A tyrosine on one helix, near a strand bearing two glutamates, marked this site on a DUF3828 domain-containing protein from Idiomarinaceae. The binder was a nanobody. All structures and binding outcomes here came from computational prediction, not measurement.

Target sequence: MGHKTSQENQSKMHAALSFYYAIYREGDINKAKSFTTDRLAKLLTHYGSASAIQRYVLNRYFDSVEIEIDPTSFTQYLNRENEQRVTLVFQGTYNGEQVKDRRDIVLVREKEGWLVDQILDPRYRP

Starting nanobody: QVQLVESGGGLVQPGRSLRLSCAASGYPLEFIITAWYRQAPGKQRELVASIAFSGTTKYADSVKGRFTISRDNGKNTVYLQMNSLKPEDTAVYYCNVRTINYWGQGTQVTVSS

Predicted starting complex, target first:
Amino acid sequence: MGHKTSQENQSKMHAALSFYYAIYREGDINKAKSFTTDRLAKLLTHYGSASAIQRYVLNRYFDSVEIEIDPTSFTQYLNRENEQRVTLVFQGTYNGEQVKDRRDIVLVREKEGWLVDQILDPRYRP
Amino acid sequence: QVQLVESGGGLVQPGRSLRLSCAASGYPLEFIITAWYRQAPGKQRELVASIAFSGTTKYADSVKGRFTISRDNGKNTVYLQMNSLKPEDTAVYYCNVRTINYWGQGTQVTVSS
Repeated sequence: MGHKTSQENQSKMHAALSFYYAIYREGDINKAKSFTTDRLAKLLTHYGSASAIQRYVLNRYFDSVEIEIDPTSFTQYLNRENEQRVTLVFQGTYNGEQVKDRRDIVLVREKEGWLVDQILDPRYRP
Repeated sequence: QVQLVESGGGLVQPGRSLRLSCAASGYPLEFIITAWYRQAPGKQRELVASIAFSGTTKYADSVKGRFTISRDNGKNTVYLQMNSLKPEDTAVYYCNVRTINYWGQGTQVTVSS
């Protein structure tokens, strides 16, 4: 894989994971917004707390969670040049039980780098 | 496309140390959960340790305090430092990336006098 392509993919993955960890682990909304487009940042500001964002924007609570990028995202989805759909895999706990989840997001390229723009609803995967 | 190569296994005496390496190519390990598993003869494969993007680590109770998992993102390599080895640690050790169901070939660790 080419050096430039590898660096761009790492930038996308870093933005995606840093956004989710800022909400789920750090409770730091301002940090989370730094990884999002203005459109998504306004939505986060509207809800105003990590708990509300988990409920109404992310649609999933965790007591604890670790998150990873599904590596097939970069070969599975046909993406436009400035847009990338990726799948996140969640492994955590809620109310004492193990919980696994998968969610797709869309990142877009802006002048300063790749930013999270949309949180997609869960759906059947081919 | 993703390849995992384990190394560092061998025959050692009880109380000694070994360091296992899992070098990956084709995908950066930083953004996925990488784990070490082991399987002794006649037993099921068991989780030994894992490391996540956050740097959070998990360990089996039987190895806590003796084993340390770590990651070098620049070398795209995950390590398992195994100290104070016991005969009960004898097993084939496997590196795993669960999300893509990839396993390395395994590396044998034998602890005996």

Residues were numbered sequentially along each chain, without an antibody scheme. Each variant was made from the template, the best design so far, and compared with it.

The variant changing proline 28 to threonine and phenylalanine 31 to histidine, both in CDR1, was predicted to bind far less tightly. Pro28 had rested on target Met13, while Phe31 lay against target Gln10, Met13, His14 and Leu17 and made a backbone hydrogen bond with Ile69. No reliable pose emerged. Polar replacements may have suited this partly greasy surface poorly, though neither edit was isolated.

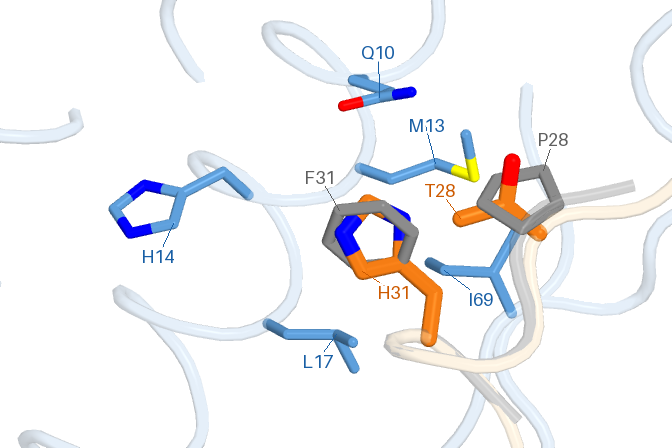
Proline 28 to threonine and phenylalanine 31 to histidine, overlaid on the template's pose near target Met13, His14 and Leu17, with old side chains gray, new ones orange and target residues blue. These views use one predicted model apiece and draw its polar contacts as dashes; the text goes by what most predictions agree on, which may be fewer bonds.

Editing tyrosine 27 to tryptophan and phenylalanine 31 to tryptophan sharply lowered predicted affinity. Tyr27 had touched target Met13, Pro71 and Phe74 and hydrogen-bonded to the Ile69 backbone. The variant could not be placed with confidence, perhaps because one or both larger rings crowded the site.

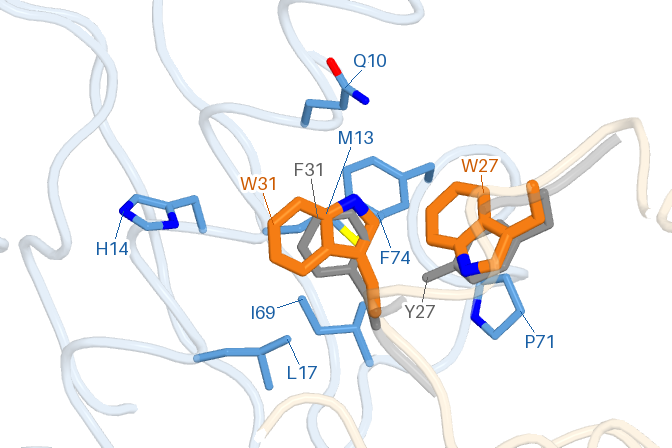
Tyrosine 27 to tryptophan and phenylalanine 31 to tryptophan, with target Met13, Leu17, Pro71 and Phe74.

The isoleucine 32 to serine variant, also in CDR1, lost predicted affinity. Ile32 had packed against target Glu68 and Pro71. Serine hydrogen-bonded to Glu68, which also gained bonds with binder Arg98 and Thr99, but Tyr27 left target Met13. The polar gains apparently did not repay the lost packing.

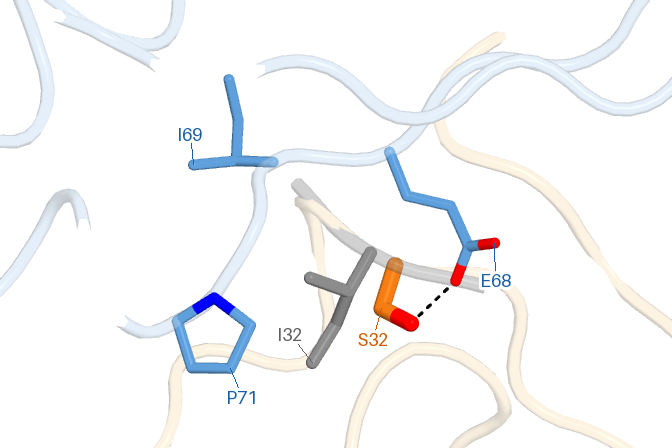
Isoleucine 32 to serine, with target Glu68, Ile69 and Pro71.

With tyrosine 27 to leucine and, in CDR2, phenylalanine 53 to tryptophan, the modelled complex bound more tightly and became the template. Leu27 only grazed target Pro71, and Ile32 lost contact with target Glu68. Trp53 lay against target Leu17 and Tyr21, as phenylalanine had. Its broader ring may have covered that helix better, but the two edits could not be credited separately.

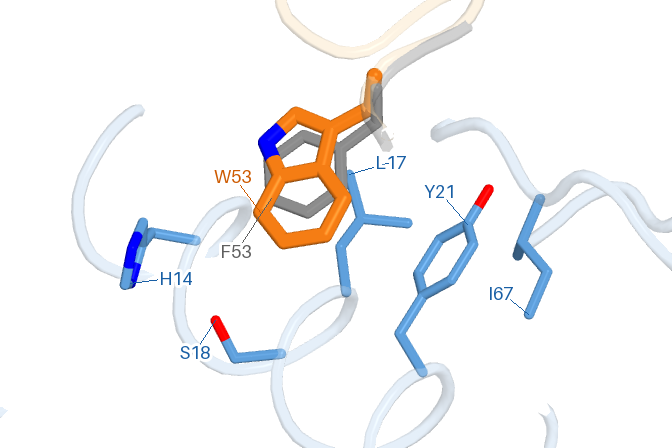
Phenylalanine 53 to tryptophan, with target Leu17, Ser18 and Tyr21.

Changing serine 54 to asparagine in CDR2 greatly reduced computed affinity. Serine had touched target Tyr21 and hydrogen-bonded to Glu66. Asparagine kept the Tyr21 contact, but both it and binder Thr56 lacked bonds to Glu66, suggesting that the longer amide disturbed an arrangement suited to short hydroxyls.

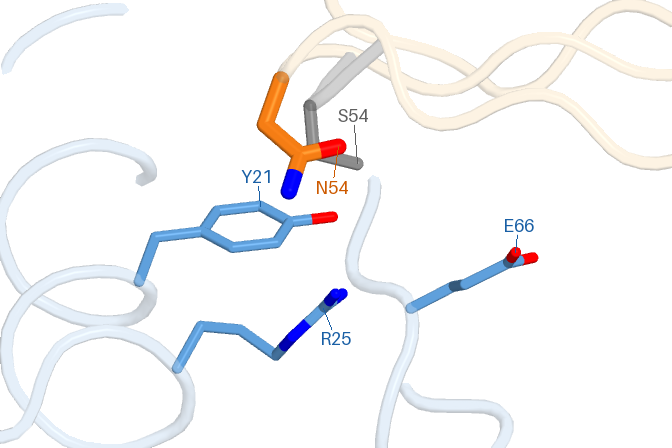
Serine 54 to asparagine, with target Tyr21, Arg25 and Glu66.

The threonine 56 to arginine variant, in the same loop, suffered a large predicted loss of affinity. Arginine still packed against target Glu66 and replaced threonine's hydrogen bond with a salt bridge. These contacts did not explain the loss, although a long positive side chain may have been awkward near target Arg25.

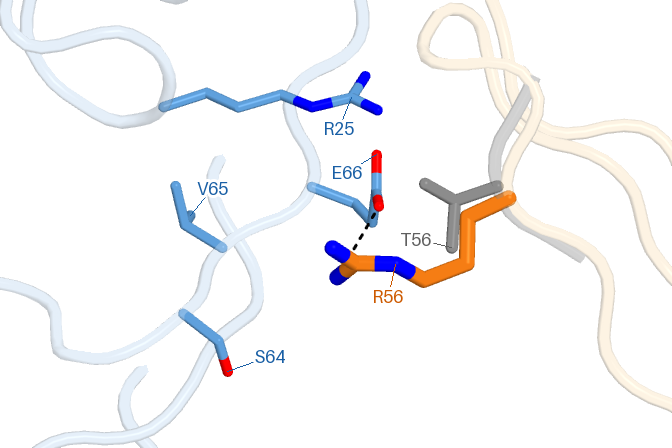
Threonine 56 to arginine, with target Arg25, Val65 and Glu66.

The complex carrying asparagine 101 to aspartate in CDR3 was predicted to bind more tightly, and this edit joined the template. Neither residue touched the target consistently, so the contacts offered no explanation.

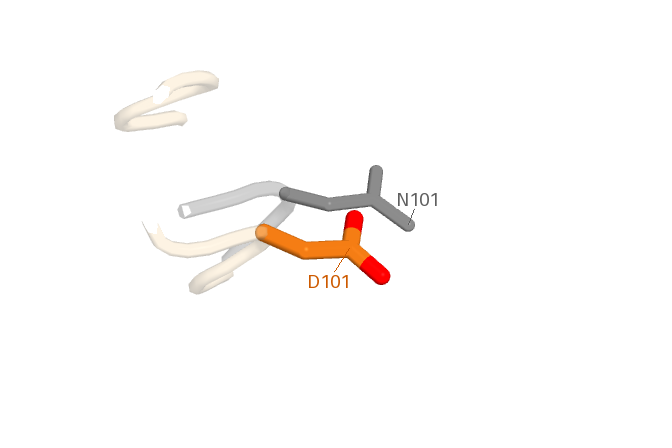
Asparagine 101 to aspartate, with no target residue near enough to draw.

Against that template, phenylalanine 31 to arginine with isoleucine 33 to leucine cut predicted affinity steeply. Phe31 had nestled between the target's helix and Ile69, while Ile33, also in CDR1, packed against target Glu68 and bonded to it through the backbone. No dependable pose remained. A charge beside Met13 and Leu17 was one plausible cause, altered shape at position 33 another.

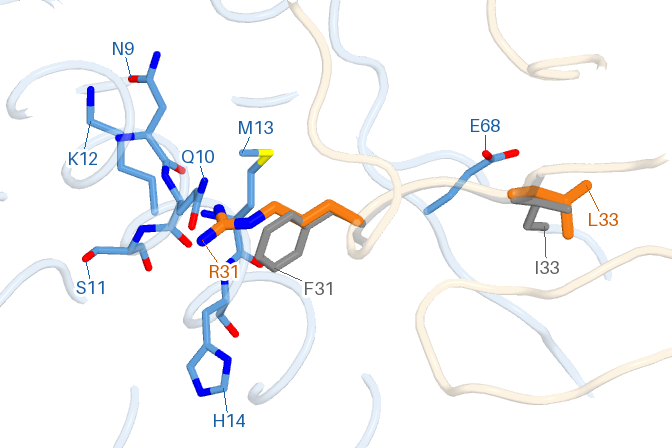
Phenylalanine 31 to arginine and isoleucine 33 to leucine, overlaid on the template's pose near target Met13, His14 and Glu68.

The isoleucine 32 to alanine variant lost much of its predicted affinity, and its placement was uncertain. Ile32 had rested on target Pro71. As with serine, the smaller residue probably supplied too little nonpolar bulk.

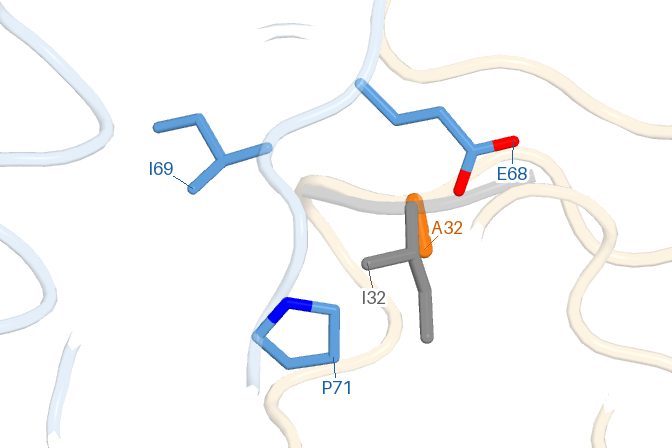
Isoleucine 32 to alanine, with target Glu68, Ile69 and Pro71.

With isoleucine 33 to threonine, the complex was computed to bind far more weakly and had no trustworthy pose. Threonine could in principle retain the backbone bond to target Glu68, so isoleucine's side-chain packing against that residue probably mattered.

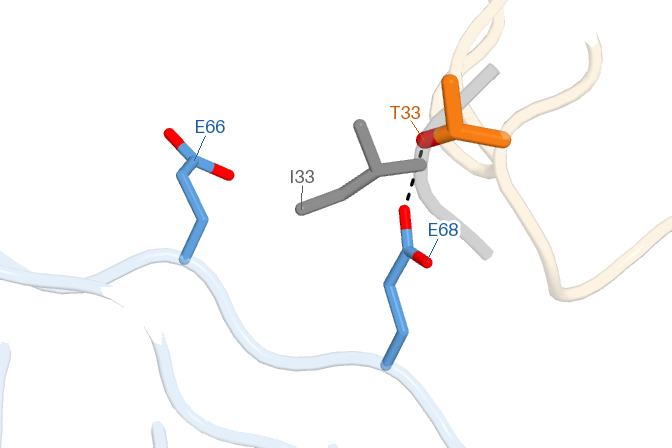
Isoleucine 33 to threonine, with target Glu66 and Glu68.

Serine 54 to asparagine, repeated with Asp101 present, again lowered predicted affinity sharply. Serine had still touched target Tyr21 and bonded to Glu66, whereas this variant found no convincing pose, reinforcing the case for a small hydroxyl.

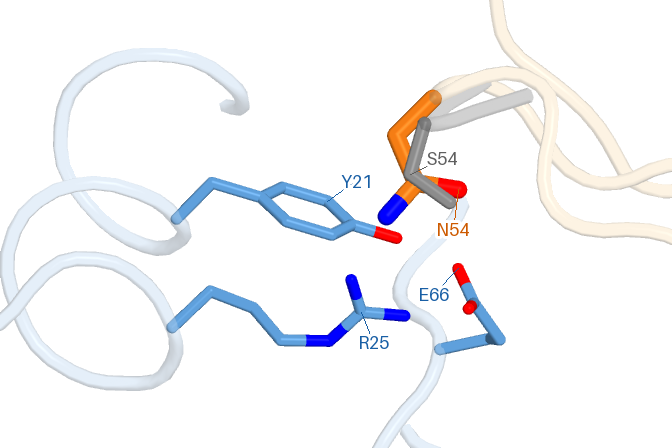
Serine 54 to asparagine, overlaid on the template's pose near target Tyr21, Arg25 and Glu66.

The variant combining leucine 27 to lysine and isoleucine 32 to threonine lost predicted affinity heavily. Lys27 reached target Pro71, where leucine had made no lasting contact, but Thr32 left Pro71 and merely brushed Glu68 and Ile69. This fitted the other losses at position 32, though lysine may have contributed.

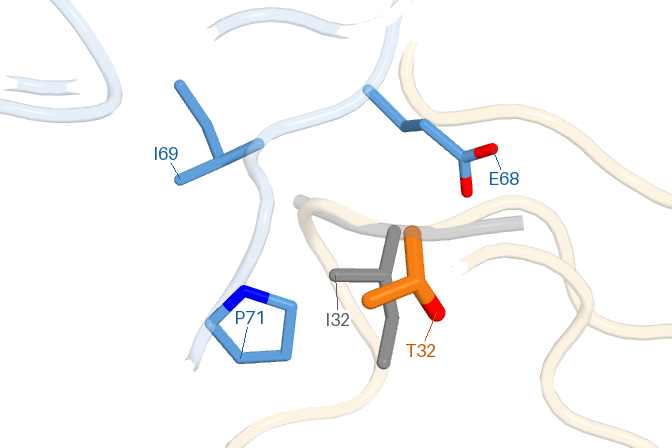
Isoleucine 32 to threonine, with target Glu68, Ile69 and Pro71.

The threonine 56 to glutamate complex was predicted to bind less tightly. Glutamate formed a salt bridge with target Arg25, but it, Ala52 and Ser54 all lost their contacts with target Glu66, which binder Ile33 now touched. Like charges may have repelled. Neither charge tried at position 56 matched threonine.

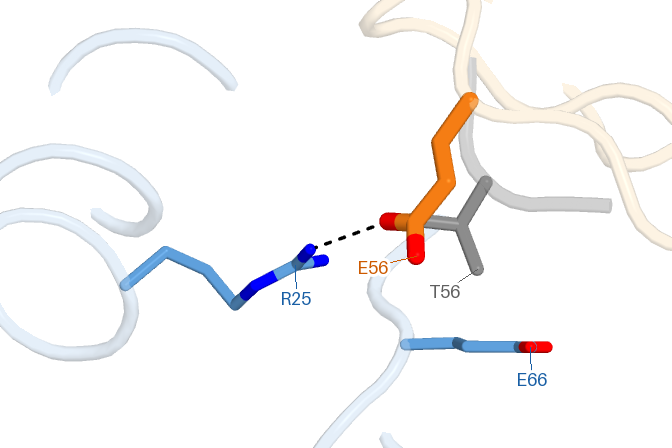
Threonine 56 to glutamate, with target Arg25 and Glu66.

Editing alanine 52 to lysine in CDR2 brought a steep fall in modelled affinity. Alanine had sat against target Glu66. Despite its complementary charge, lysine yielded no credible pose, presumably for lack of room.

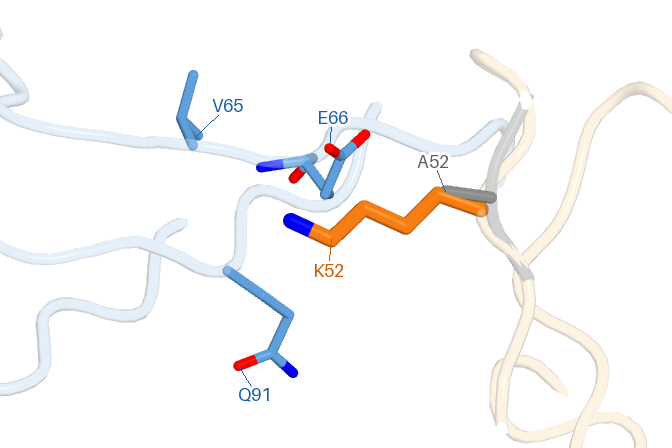
Alanine 52 to lysine, overlaid on the template's pose near target Val65, Glu66 and Gln91.

The alanine 52 to serine variant also lost predicted affinity, though less severely. Serine kept the packing against target Glu66 and added a hydrogen bond, so the contacts alone did not account for the loss. The position seemed to prefer something small and nonpolar.

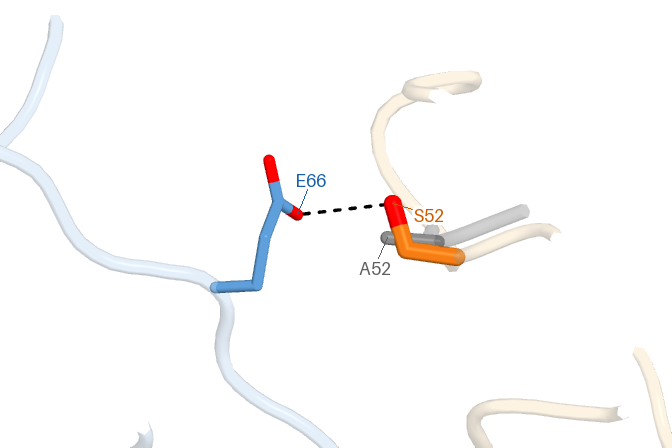
Alanine 52 to serine, with target Glu66.

With arginine 98 to threonine and threonine 99 to isoleucine in CDR3, the complex was predicted to bind more tightly, and both edits were kept. Arg98 had only skimmed target Gln91, and Thr98 made no steady contact. Thr99 had touched target Glu68, whereas Ile99 also reached Asp70, Pro71 and Val89. Wider nonpolar packing was a likely contributor, though neither edit was tested alone.

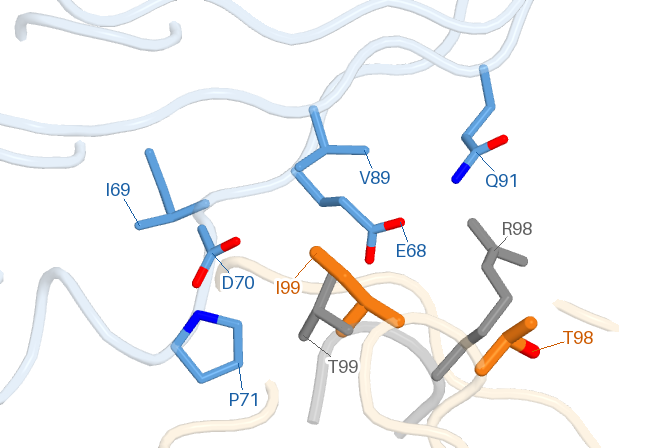
Arginine 98 to threonine and threonine 99 to isoleucine, with target Glu68, Asp70, Pro71, Val89 and Gln91.

That variant was the best overall, with a confidently modelled interface and far stronger predicted binding than the start. It carried Leu27, Trp53, Thr98, Ile99 and Asp101.

Final nanobody: QVQLVESGGGLVQPGRSLRLSCAASGLPLEFIITAWYRQAPGKQRELVASIAWSGTTKYADSVKGRFTISRDNGKNTVYLQMNSLKPEDTAVYYCNVTIIDYWGQGTQVTVSS

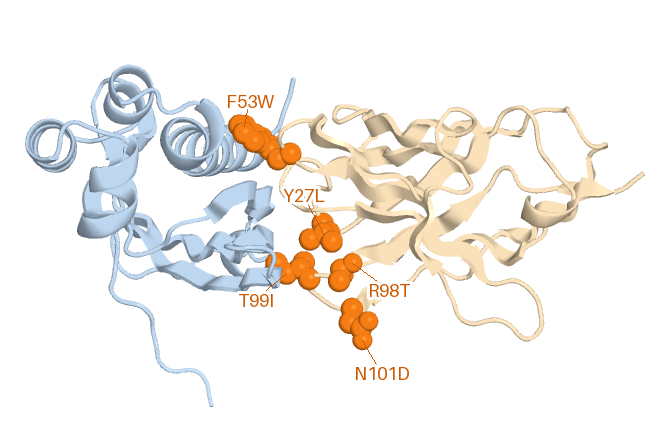
The whole final complex, with the target pale blue, the binder pale orange and side chains differing from the start as orange spheres.

The predictions favored a largely nonpolar grip. Binder Phe31 lay against target Met13, Leu17 and Phe74, with its backbone bonded to Ile69, and every paired edit replacing it fared badly. Isoleucines suited position 32 near target Pro71 and Phe74, position 33 against Glu68, and position 99 across Pro71 and Val89. A large aromatic at 53 covered target Leu17 and Tyr21. Around target Glu66, the predictions favored small residues: alanine at 52 and hydrogen-bonding hydroxyls at 54 and 56. They disfavored shrinking the CDR1 isoleucines or placing longer or charged side chains beside Glu66, even when these formed a salt bridge.